Researcher: The target is a Pseudomonadota protein required for attachment to host cells, possibly just one domain of it.

Target sequence: MSNMIWVVVANRVTARIFATESPLGAIEEIETLLHPESRVREQSLVTDRSGRTERSSAGRQQSDPDTTHHERETSLFAAQVATTLGQARHAGRYGTLVLAAPPAFLGALRKALDAQTRSLVTLELDKDLVLLDVRALRTHFPERLVRAQV

Starting minibinder: GEEERRRRLIAYLREQLAREEAKLRRWERLGGRLSERQREERNRELARVLADLQELFKRVFRSRMQGSPEIAALAARIQRLIERIFDVL

Backbone model:
Amino acid sequence: MSNMIWVVVANRVTARIFATESPLGAIEEIETLLHPESRVREQSLVTDRSGRTERSSAGRQQSDPDTTHHERETSLFAAQVATTLGQARHAGRYGTLVLAAPPAFLGALRKALDAQTRSLVTLELDKDLVLLDVRALRTHFPERLVRAQV
Amino acid sequence: GEEERRRRLIAYLREQLAREEAKLRRWERLGGRLSERQREERNRELARVLADLQELFKRVFRSRMQGSPEIAALAARIQRLIERIFDVL
């Protein structure tokens, strides 16, 4: 049975996965997940819905459909991250999961995780820590990553 | 040694980011009134830009030099450029 703790630090474009066997120890980066470029190509092949076309045909509208694309992009990447975490759980690569991400991405990720993987989450931080080096990143988490039982 | 590796990484990131940002700015200026041909070209080019930016991210993370202020600023710039790609689409 794996005693590995995985710490996933993510936002809507990048996820970094760190691991340690020690609740008090340093963490080591083991994997980086990135939004796939293939989704950009697929969008070139898909025409907008008639509602968006109709709004655009109204001419100089300043309203931007970016919010809908953001939600779609966020959900797709969260699903990719969730799939990776579920596969790693099935493979026995960790027994405890710690998450840090902005609130919107945490919400999308929770929704995408299967119940078994979600049950291994012991800590969530509503913070975007993706750009930090590992030493600075570690300081944002409790000294002990998994609470002592007593 | 490590100082020379850091200088080379900074120079490389600056050069690559300037090149990729110029491509993105071109499409940002054209806005949303693109022909079908232009939209296809935009998305092909921005997919390549995204892949290039993601490789630069991986180099930064593997370098473990994010503690350097110059590299931290360049990493933030990479992330901002990626977000701008999705804003254009």

Modeller: Every structure and binding effect here is computed, and none is measured.

Researcher: What does F61L+I85V do to the starting binder?

Modeller: That variant is predicted to bind more tightly. Binder F61 lies against target T14, R16 and T32, while the smaller leucine keeps only R16. Position 85 has no lasting target contact either way. The binder resettles, bringing its F57 onto target T14 and its E83 onto V13, while its A47 and A51 lose their hold. Leucine may allow better seating, but the substitutions' effects can't be separated. Both stay in the template, the best design so far, against which each new variant is compared.

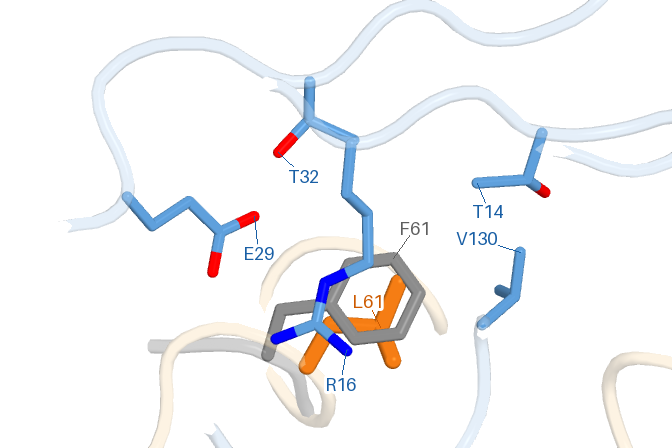
F61L near target T14, R16 and T32, with the old side chain gray, the new one orange and target residues blue. Dashes in these pictures mark polar contacts in a single prediction; only those that persist from model to model count as bonds in the text.

Researcher: How about E36V+Q66R?

Modeller: Predicted binding is about the same, so the template stands. Binder position 36 makes no consistent contact as glutamate or valine. At 66, arginine rests against target D133 just as glutamine does. Opposite charges might suggest a salt bridge, but none appears.

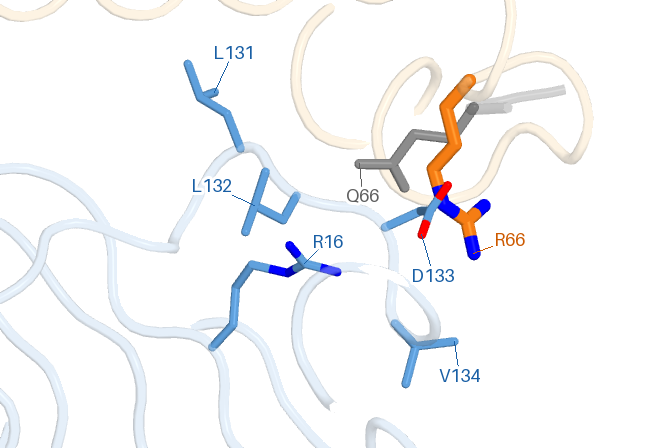
Q66R beside target D133 and its neighbours.

Researcher: And G32T+K58Y?

Modeller: The calculation strongly disfavors it. Binder K58 leans on target L34, presumably through the greasy stem of the lysine, and tyrosine loses that contact. Position 32 is in a binder loop away from the interface, though replacing a flexible glycine could strain the loop. Either might be responsible, and neither is kept.

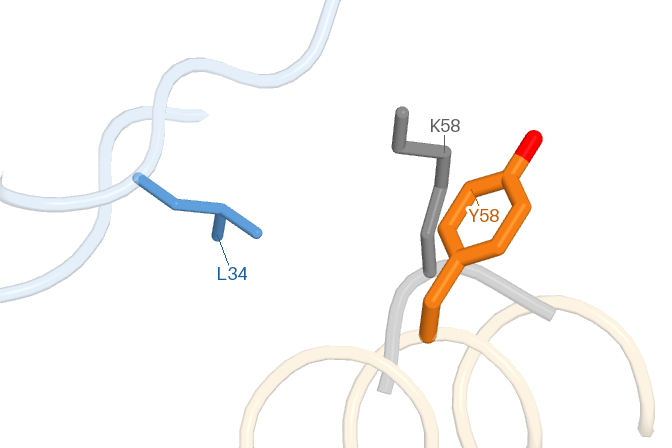
K58Y with target L34.

Researcher: What happens with F57Y+L89P?

Modeller: It is expected to be a weaker binder, and is dropped. Binder F57 touches target T14 and L131. Tyrosine keeps T14 and hydrogen-bonds to the backbone of V130, but leaves L131. At the binder's C-terminus, L89 contacts target E37 and R39, with a backbone hydrogen bond to R39, whereas proline only grazes D66. The new hydrogen bond seems not to repay the losses.

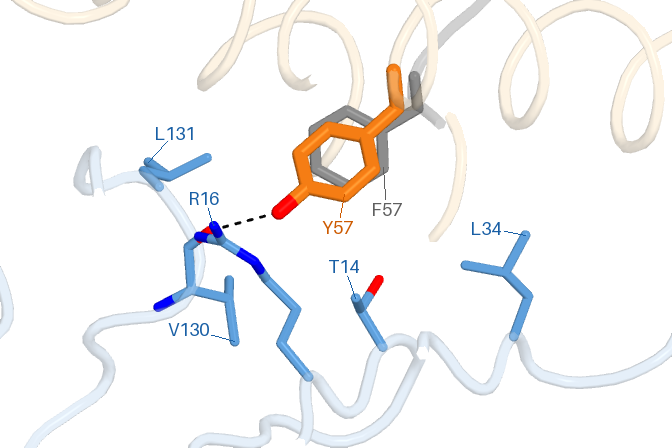
F57Y among target T14, V130 and L131.

Researcher: What about the two glutamates of R44E+Q66E?

Modeller: The calculation has no real preference, and the template is unchanged. Binder E44 forms a salt bridge with target R41, where the arginine has no partner, and binder R39 gains one with target D48. Meanwhile E66 all but loses target D133, a like charge. The effects may cancel, or such salt bridges may be worth little in competition with water.

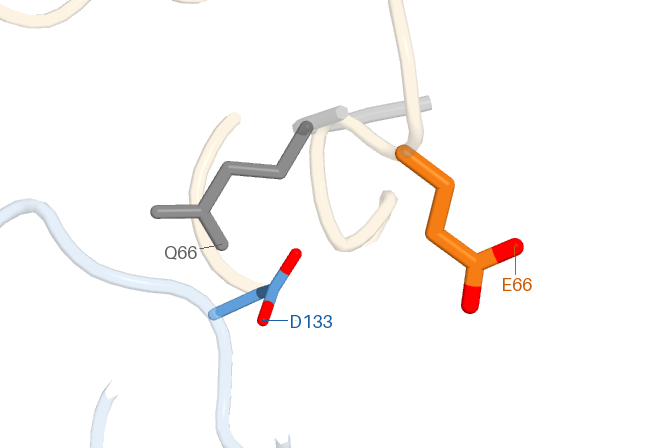
Q66E near target D133, with the old binder laid onto the new pose.

Researcher: How does E40M+A75V fare?

Modeller: It is predicted to bind far more weakly and is discarded. No reliable binding arrangement emerges, so there are no new contacts to read. In the template, binder E40 is clear of the target, and A75, on the third helix, just brushes target L131. A branched valine might crowd that spot or suit the helix less well, but that is conjecture.

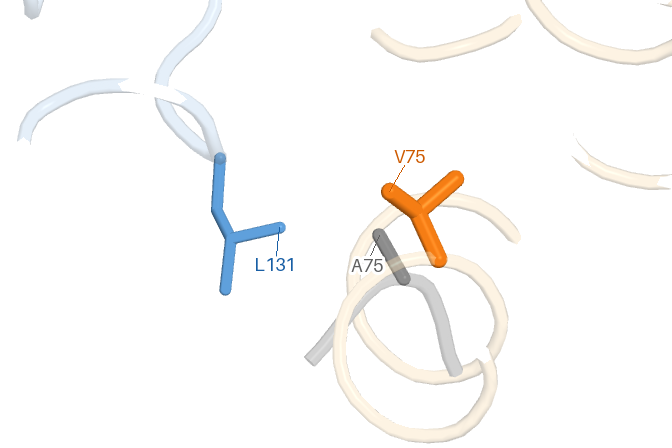
A75V next to target L131.

Researcher: And A76W+I82K?

Modeller: This variant is strongly disfavored and goes no further. The binder cannot be placed on the target with confidence. In the template, its A76 lightly touches target L131 and its I82 sits against target V13. Tryptophan adds much bulk near one hydrophobic residue and lysine puts a charge beside another, so either could spoil the fit.

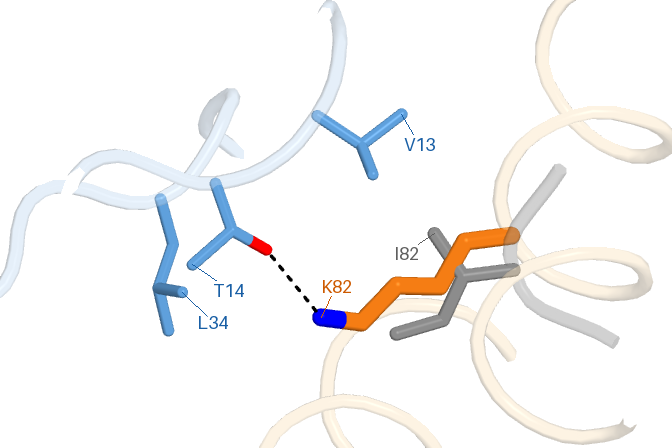
I82K near target V13, T14 and L34.

Researcher: What is the prediction for E40R+Q79E?

Modeller: A much weaker binder is expected, so the template stays. Binder R40 gains a contact with target T47. Q79, on the third helix, hydrogen-bonds to target N11 and lies against L131. Glutamate keeps both and adds V13, but brings a negative charge close to target D128. That repulsion is a plausible cause: a side chain can have the right shape and still carry an unsuitable charge.

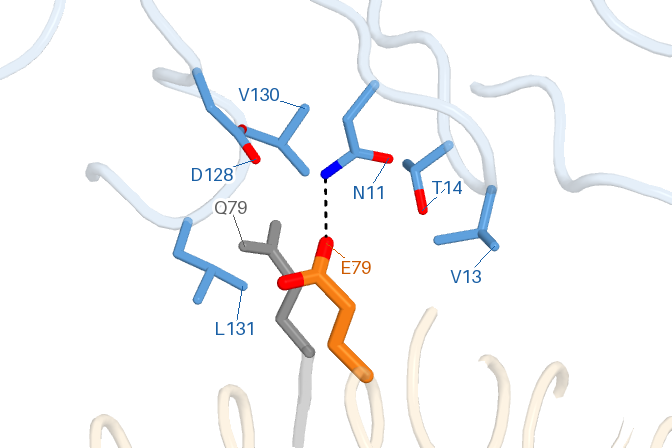
Q79E among target N11, V13, D128 and L131.

Researcher: Where does L50R+D87Q come out?

Modeller: It is predicted to bind much more weakly and is set aside. Binder L50, on the second helix, rests against target E37. Arginine might be expected to pair with that glutamate, but lies against P36 instead. Binder D87 touches target H70, and glutamine lets go of it. Both positions lose their original partners, so the cost can't be assigned to one.

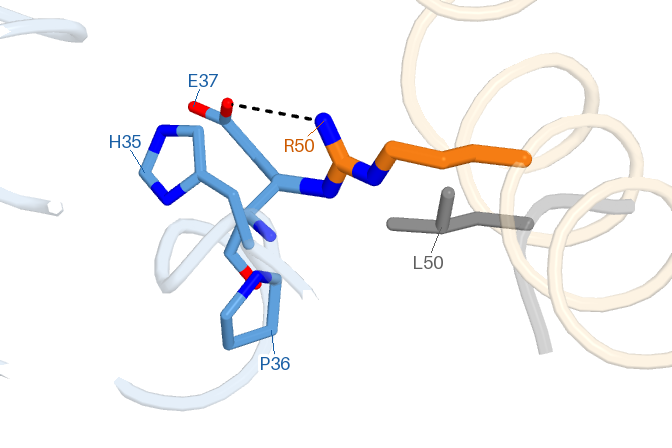
L50R by target H35, P36 and E37.

Researcher: What about A47E+L61D?

Modeller: The calculation comes down heavily against it, and neither substitution is retained. It finds no trustworthy complex. In the template, binder A47 just reaches target E37, so a glutamate there could be repelled. L61 lies against target R16, and although aspartate offers a complementary charge, it gives up hydrophobic surface and is poorer at forming helices.

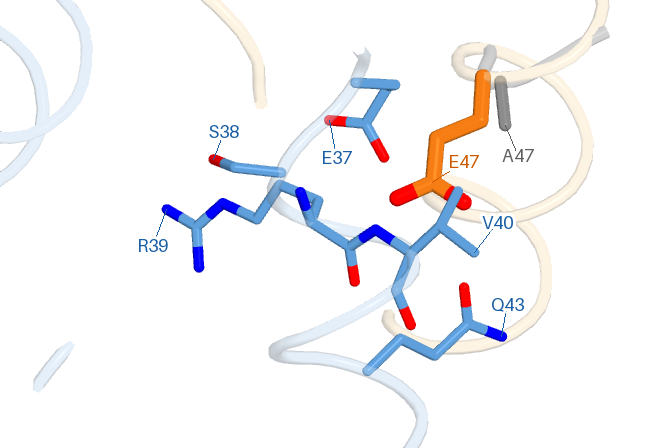
A47E near target E37 and V40, with the variant laid onto the earlier design's pose.

Researcher: How does N43Y+L89K compare?

Modeller: Predicted binding hardly changes, and the template holds. Binder N43 only skims target R39 and Q43, while tyrosine settles against S44. Lysine at 89 gives up the leucine's contacts with target E37 and R39, and binder F57 picks up V130. Either the gains offset the loss or the binder's last residue contributes little.

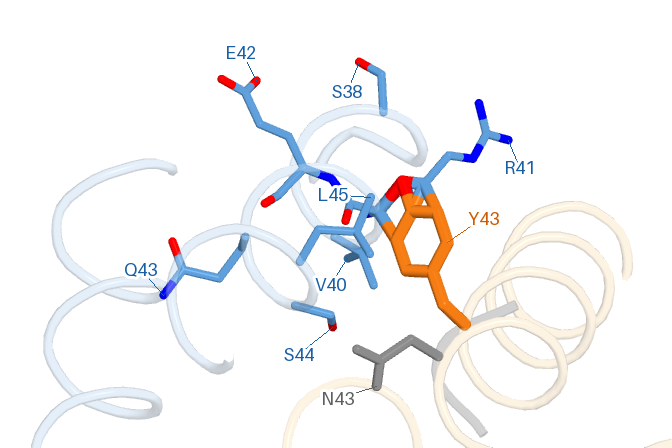
N43Y near target Q43 and S44.

Researcher: And R62H+F86Y?

Modeller: It is expected to bind about as well as the template, and isn't adopted. Histidine at binder position 62 preserves the arginine's hydrogen bond to target T32. Tyrosine at 86 keeps the phenylalanine's contacts with target V13 and H35, adds E73 and hydrogen-bonds to the H35 backbone. That bond brings no evident benefit, perhaps because the hydroxyl must shed water to make it.

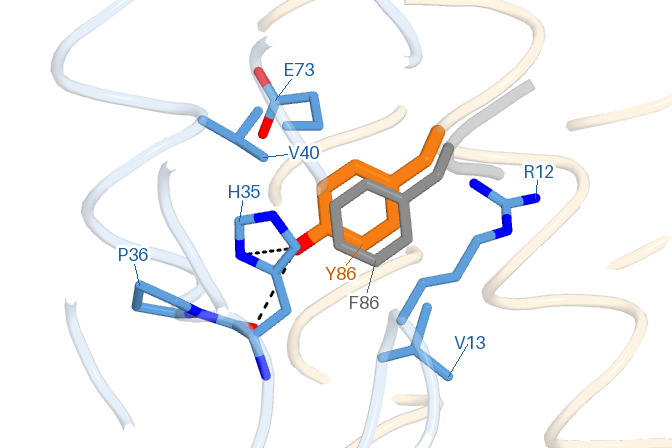
F86Y among target V13, H35 and E73.

Researcher: What does R39V+D87P do?

Modeller: Binding is predicted to be far weaker, so it is left behind. Binder position 39 stays off the target with either residue. P87 loses the aspartate's contact with target H70 and scarcely reaches H69, while binder L50 slides from target E37 to P36. Proline lacks the backbone hydrogen a helix needs, so it may distort the end of the third helix.

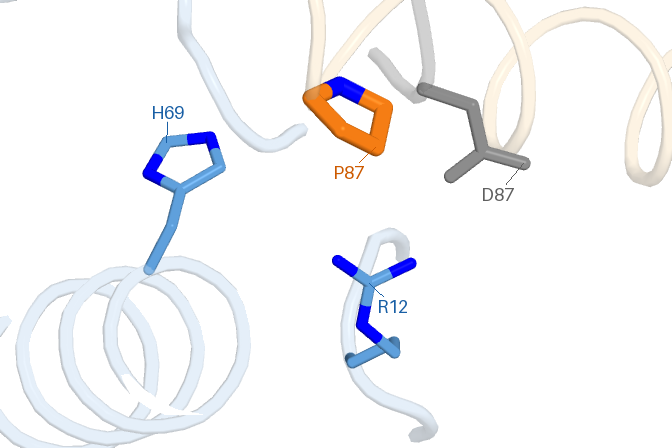
D87P near target R12 and H69, with the old binder laid onto the new pose.

Researcher: How about F57M+A76S?

Modeller: The calculation neither favors nor disfavors it, and the template remains. Methionine at binder position 57 keeps target L131 but loses T14, and binder E83 comes off V13. Serine at 76 grazes target L131 much as alanine does. An aromatic ring therefore seems dispensable at 57, at least with another hydrophobic side chain covering L131.

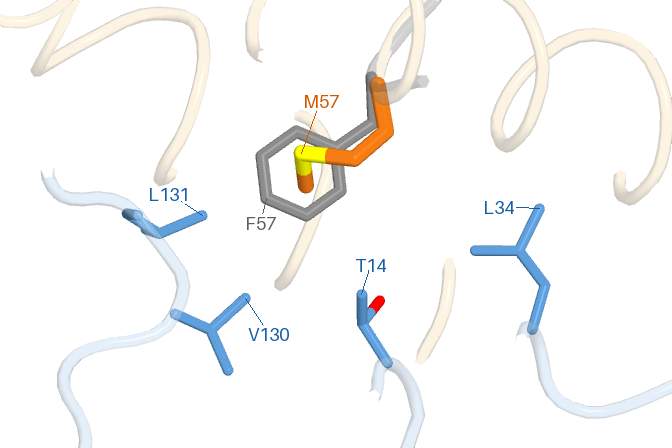
F57M near target T14 and L131.

Researcher: What happens when A47E takes another partner, in A47E+L61Y?

Modeller: It is expected to be a far weaker binder and is not kept. Again no dependable complex emerges. Tyrosine replaces the leucine beside target R16 with a ring much like the starting phenylalanine, which does allow a complex. That casts suspicion on the shared glutamate at binder position 47, near target E37, though A47E never appears alone.

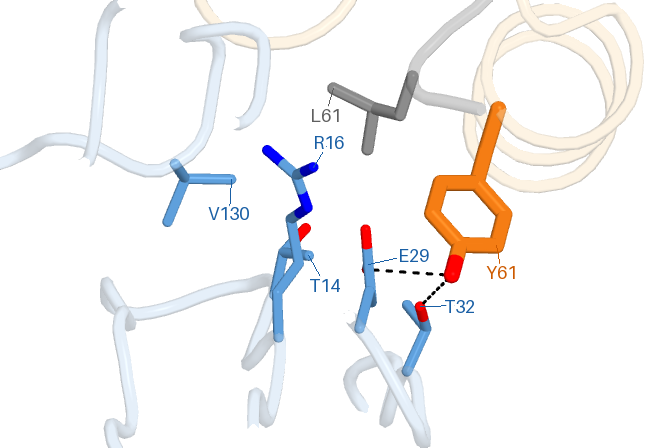
L61Y near target T14, R16 and T32.

Researcher: And Q79L+L89F?

Modeller: This one is disfavored, and the template stands. Leucine at binder position 79 still meets target L131 but cannot hydrogen-bond to N11. F89 trades target E37 and R39 for V40 and a backbone hydrogen bond to H69. Since the variant with lysine at 89 holds level, the lost N11 bond is the likelier cause.

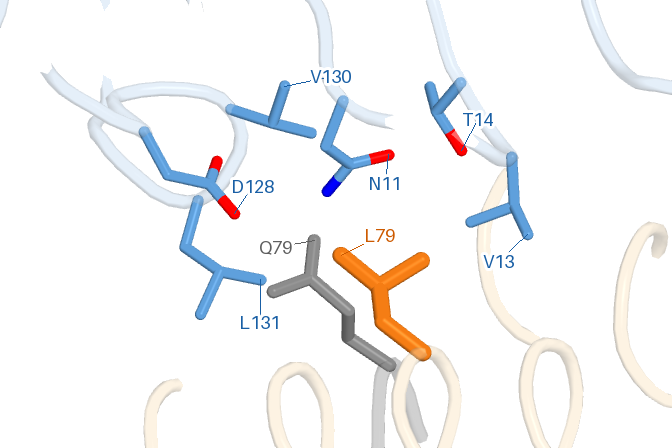
Q79L among target N11, D128 and L131.

Researcher: What does K58L+I82M give?

Modeller: That variant is expected to be a stronger binder. Leucine at binder position 58 keeps target L34 and adds T32, offering a compact hydrophobic surface to these strand residues. M82 only brushes target V13 and T14, where isoleucine sits firmly on V13. As the binder adjusts, its A47 regains target V40 and R41, and its F86 reaches V40. L58 looks the more direct contributor, but methionine may permit the adjustment. Both enter the template.

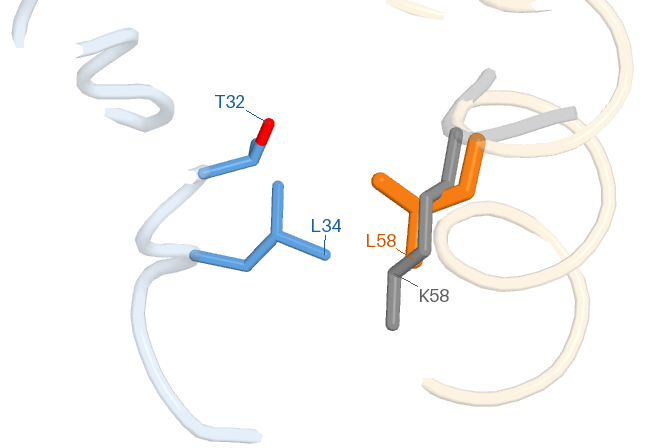
K58L with target T32 and L34.

Researcher: On that template, how does A51L+F86Y fare?

Modeller: It is predicted to bind far more weakly and is dropped. Binder L51 touches target E37, as alanine does. Y86 hydrogen-bonds to the backbone of target H35 and P36 but loses the phenylalanine's V40 contact and backbone bond to H69. Binder A47 also leaves R41, and L89 leaves H69. F86Y is tolerated alongside R62H on the earlier template, so the bulk at 51 may be responsible, or tyrosine may suit this template less.

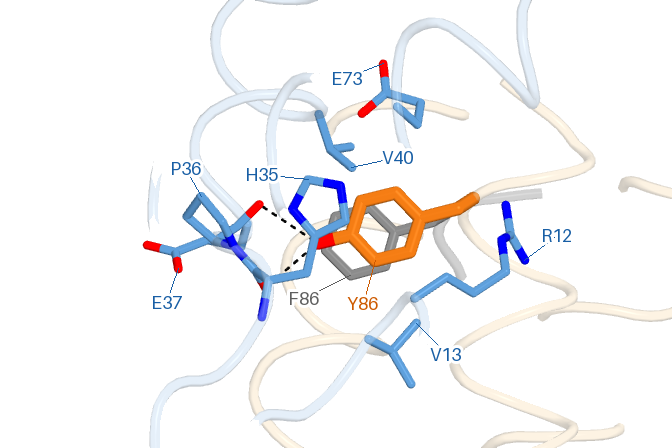
F86Y among target V13, H35, P36, V40 and E73.

Researcher: And A47R+A51I?

Modeller: Weaker binding is predicted, so neither is taken up. Binder A47 nestles against target V40 and R41, and A51 against E37, but neither replacement keeps a lasting contact. Binder F86 and L89 also come away from target V40. Larger side chains probably hold the second helix off the surface, and arginine may be repelled by target R41.

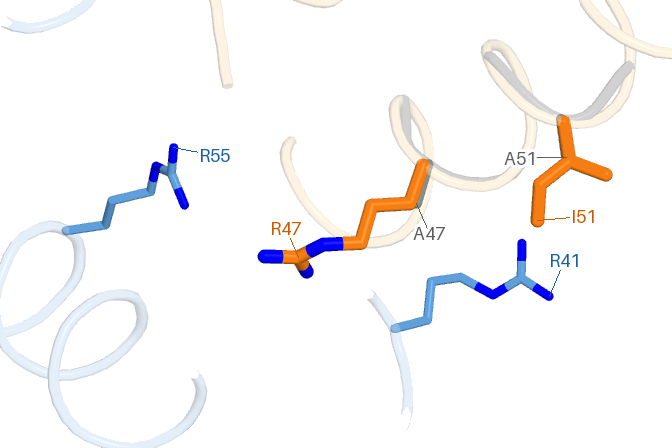
A47R+A51I with target R41 and R55, the old binder laid onto the new pose.

Researcher: Which design is best overall, and what does this target want?

Modeller: The best carries K58L+F61L+I82M+I85V. It has a confidently modelled interface and is predicted to bind far more tightly than the start.

Final sequence: GEEERRRRLIAYLREQLAREEAKLRRWERLGGRLSERQREERNRELARVLADLQELFLRVLRSRMQGSPEIAALAARIQRLMERVFDVL

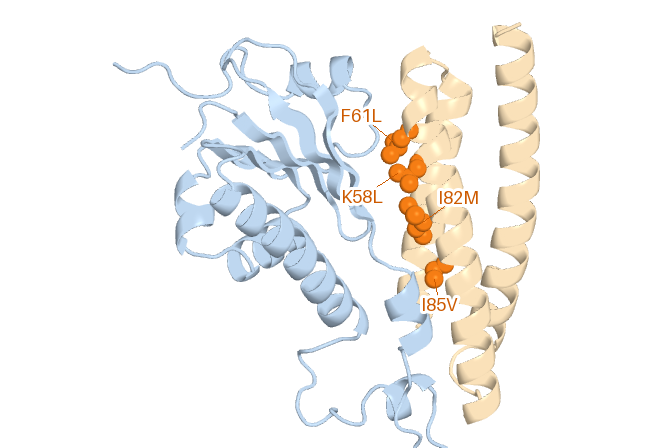
The whole final complex, with the target pale blue, the binder pale orange and side chains that differ from the start as orange spheres.

Modeller: Substitutions come in pairs, so preferences at single positions are inferences. On the binder's second helix, the predictions favor small alanines at 47 and 51, against target V40, R41 and E37, with L50 also on E37. Binder Q54, never varied, hydrogen-bonds to the backbone of target H35. Further along they favor hydrophobic side chains: phenylalanine or methionine at 57 over target L131, leucine at 58 on T32 and L34, and leucine at 61 against R16.

On the third helix they favor neutral, polar Q79, bonded to target N11, and methionine or isoleucine at 82 near V13. F86 sits among target V13, H35, V40 and E73, and D87 forms a salt bridge with R12 in the final complex. Binder positions 43, 44, 62 and 66 look tolerant.

The predictions argue against bulk or charge at binder positions 47 and 51, large residues at 75 and 76, tyrosine at 58, lysine at 82, proline at 87, and negative charge near target E37 or D128. Extra hydrogen bonds and salt bridges bring no reliable gain here, and the favored variants are those that refine the hydrophobic fit.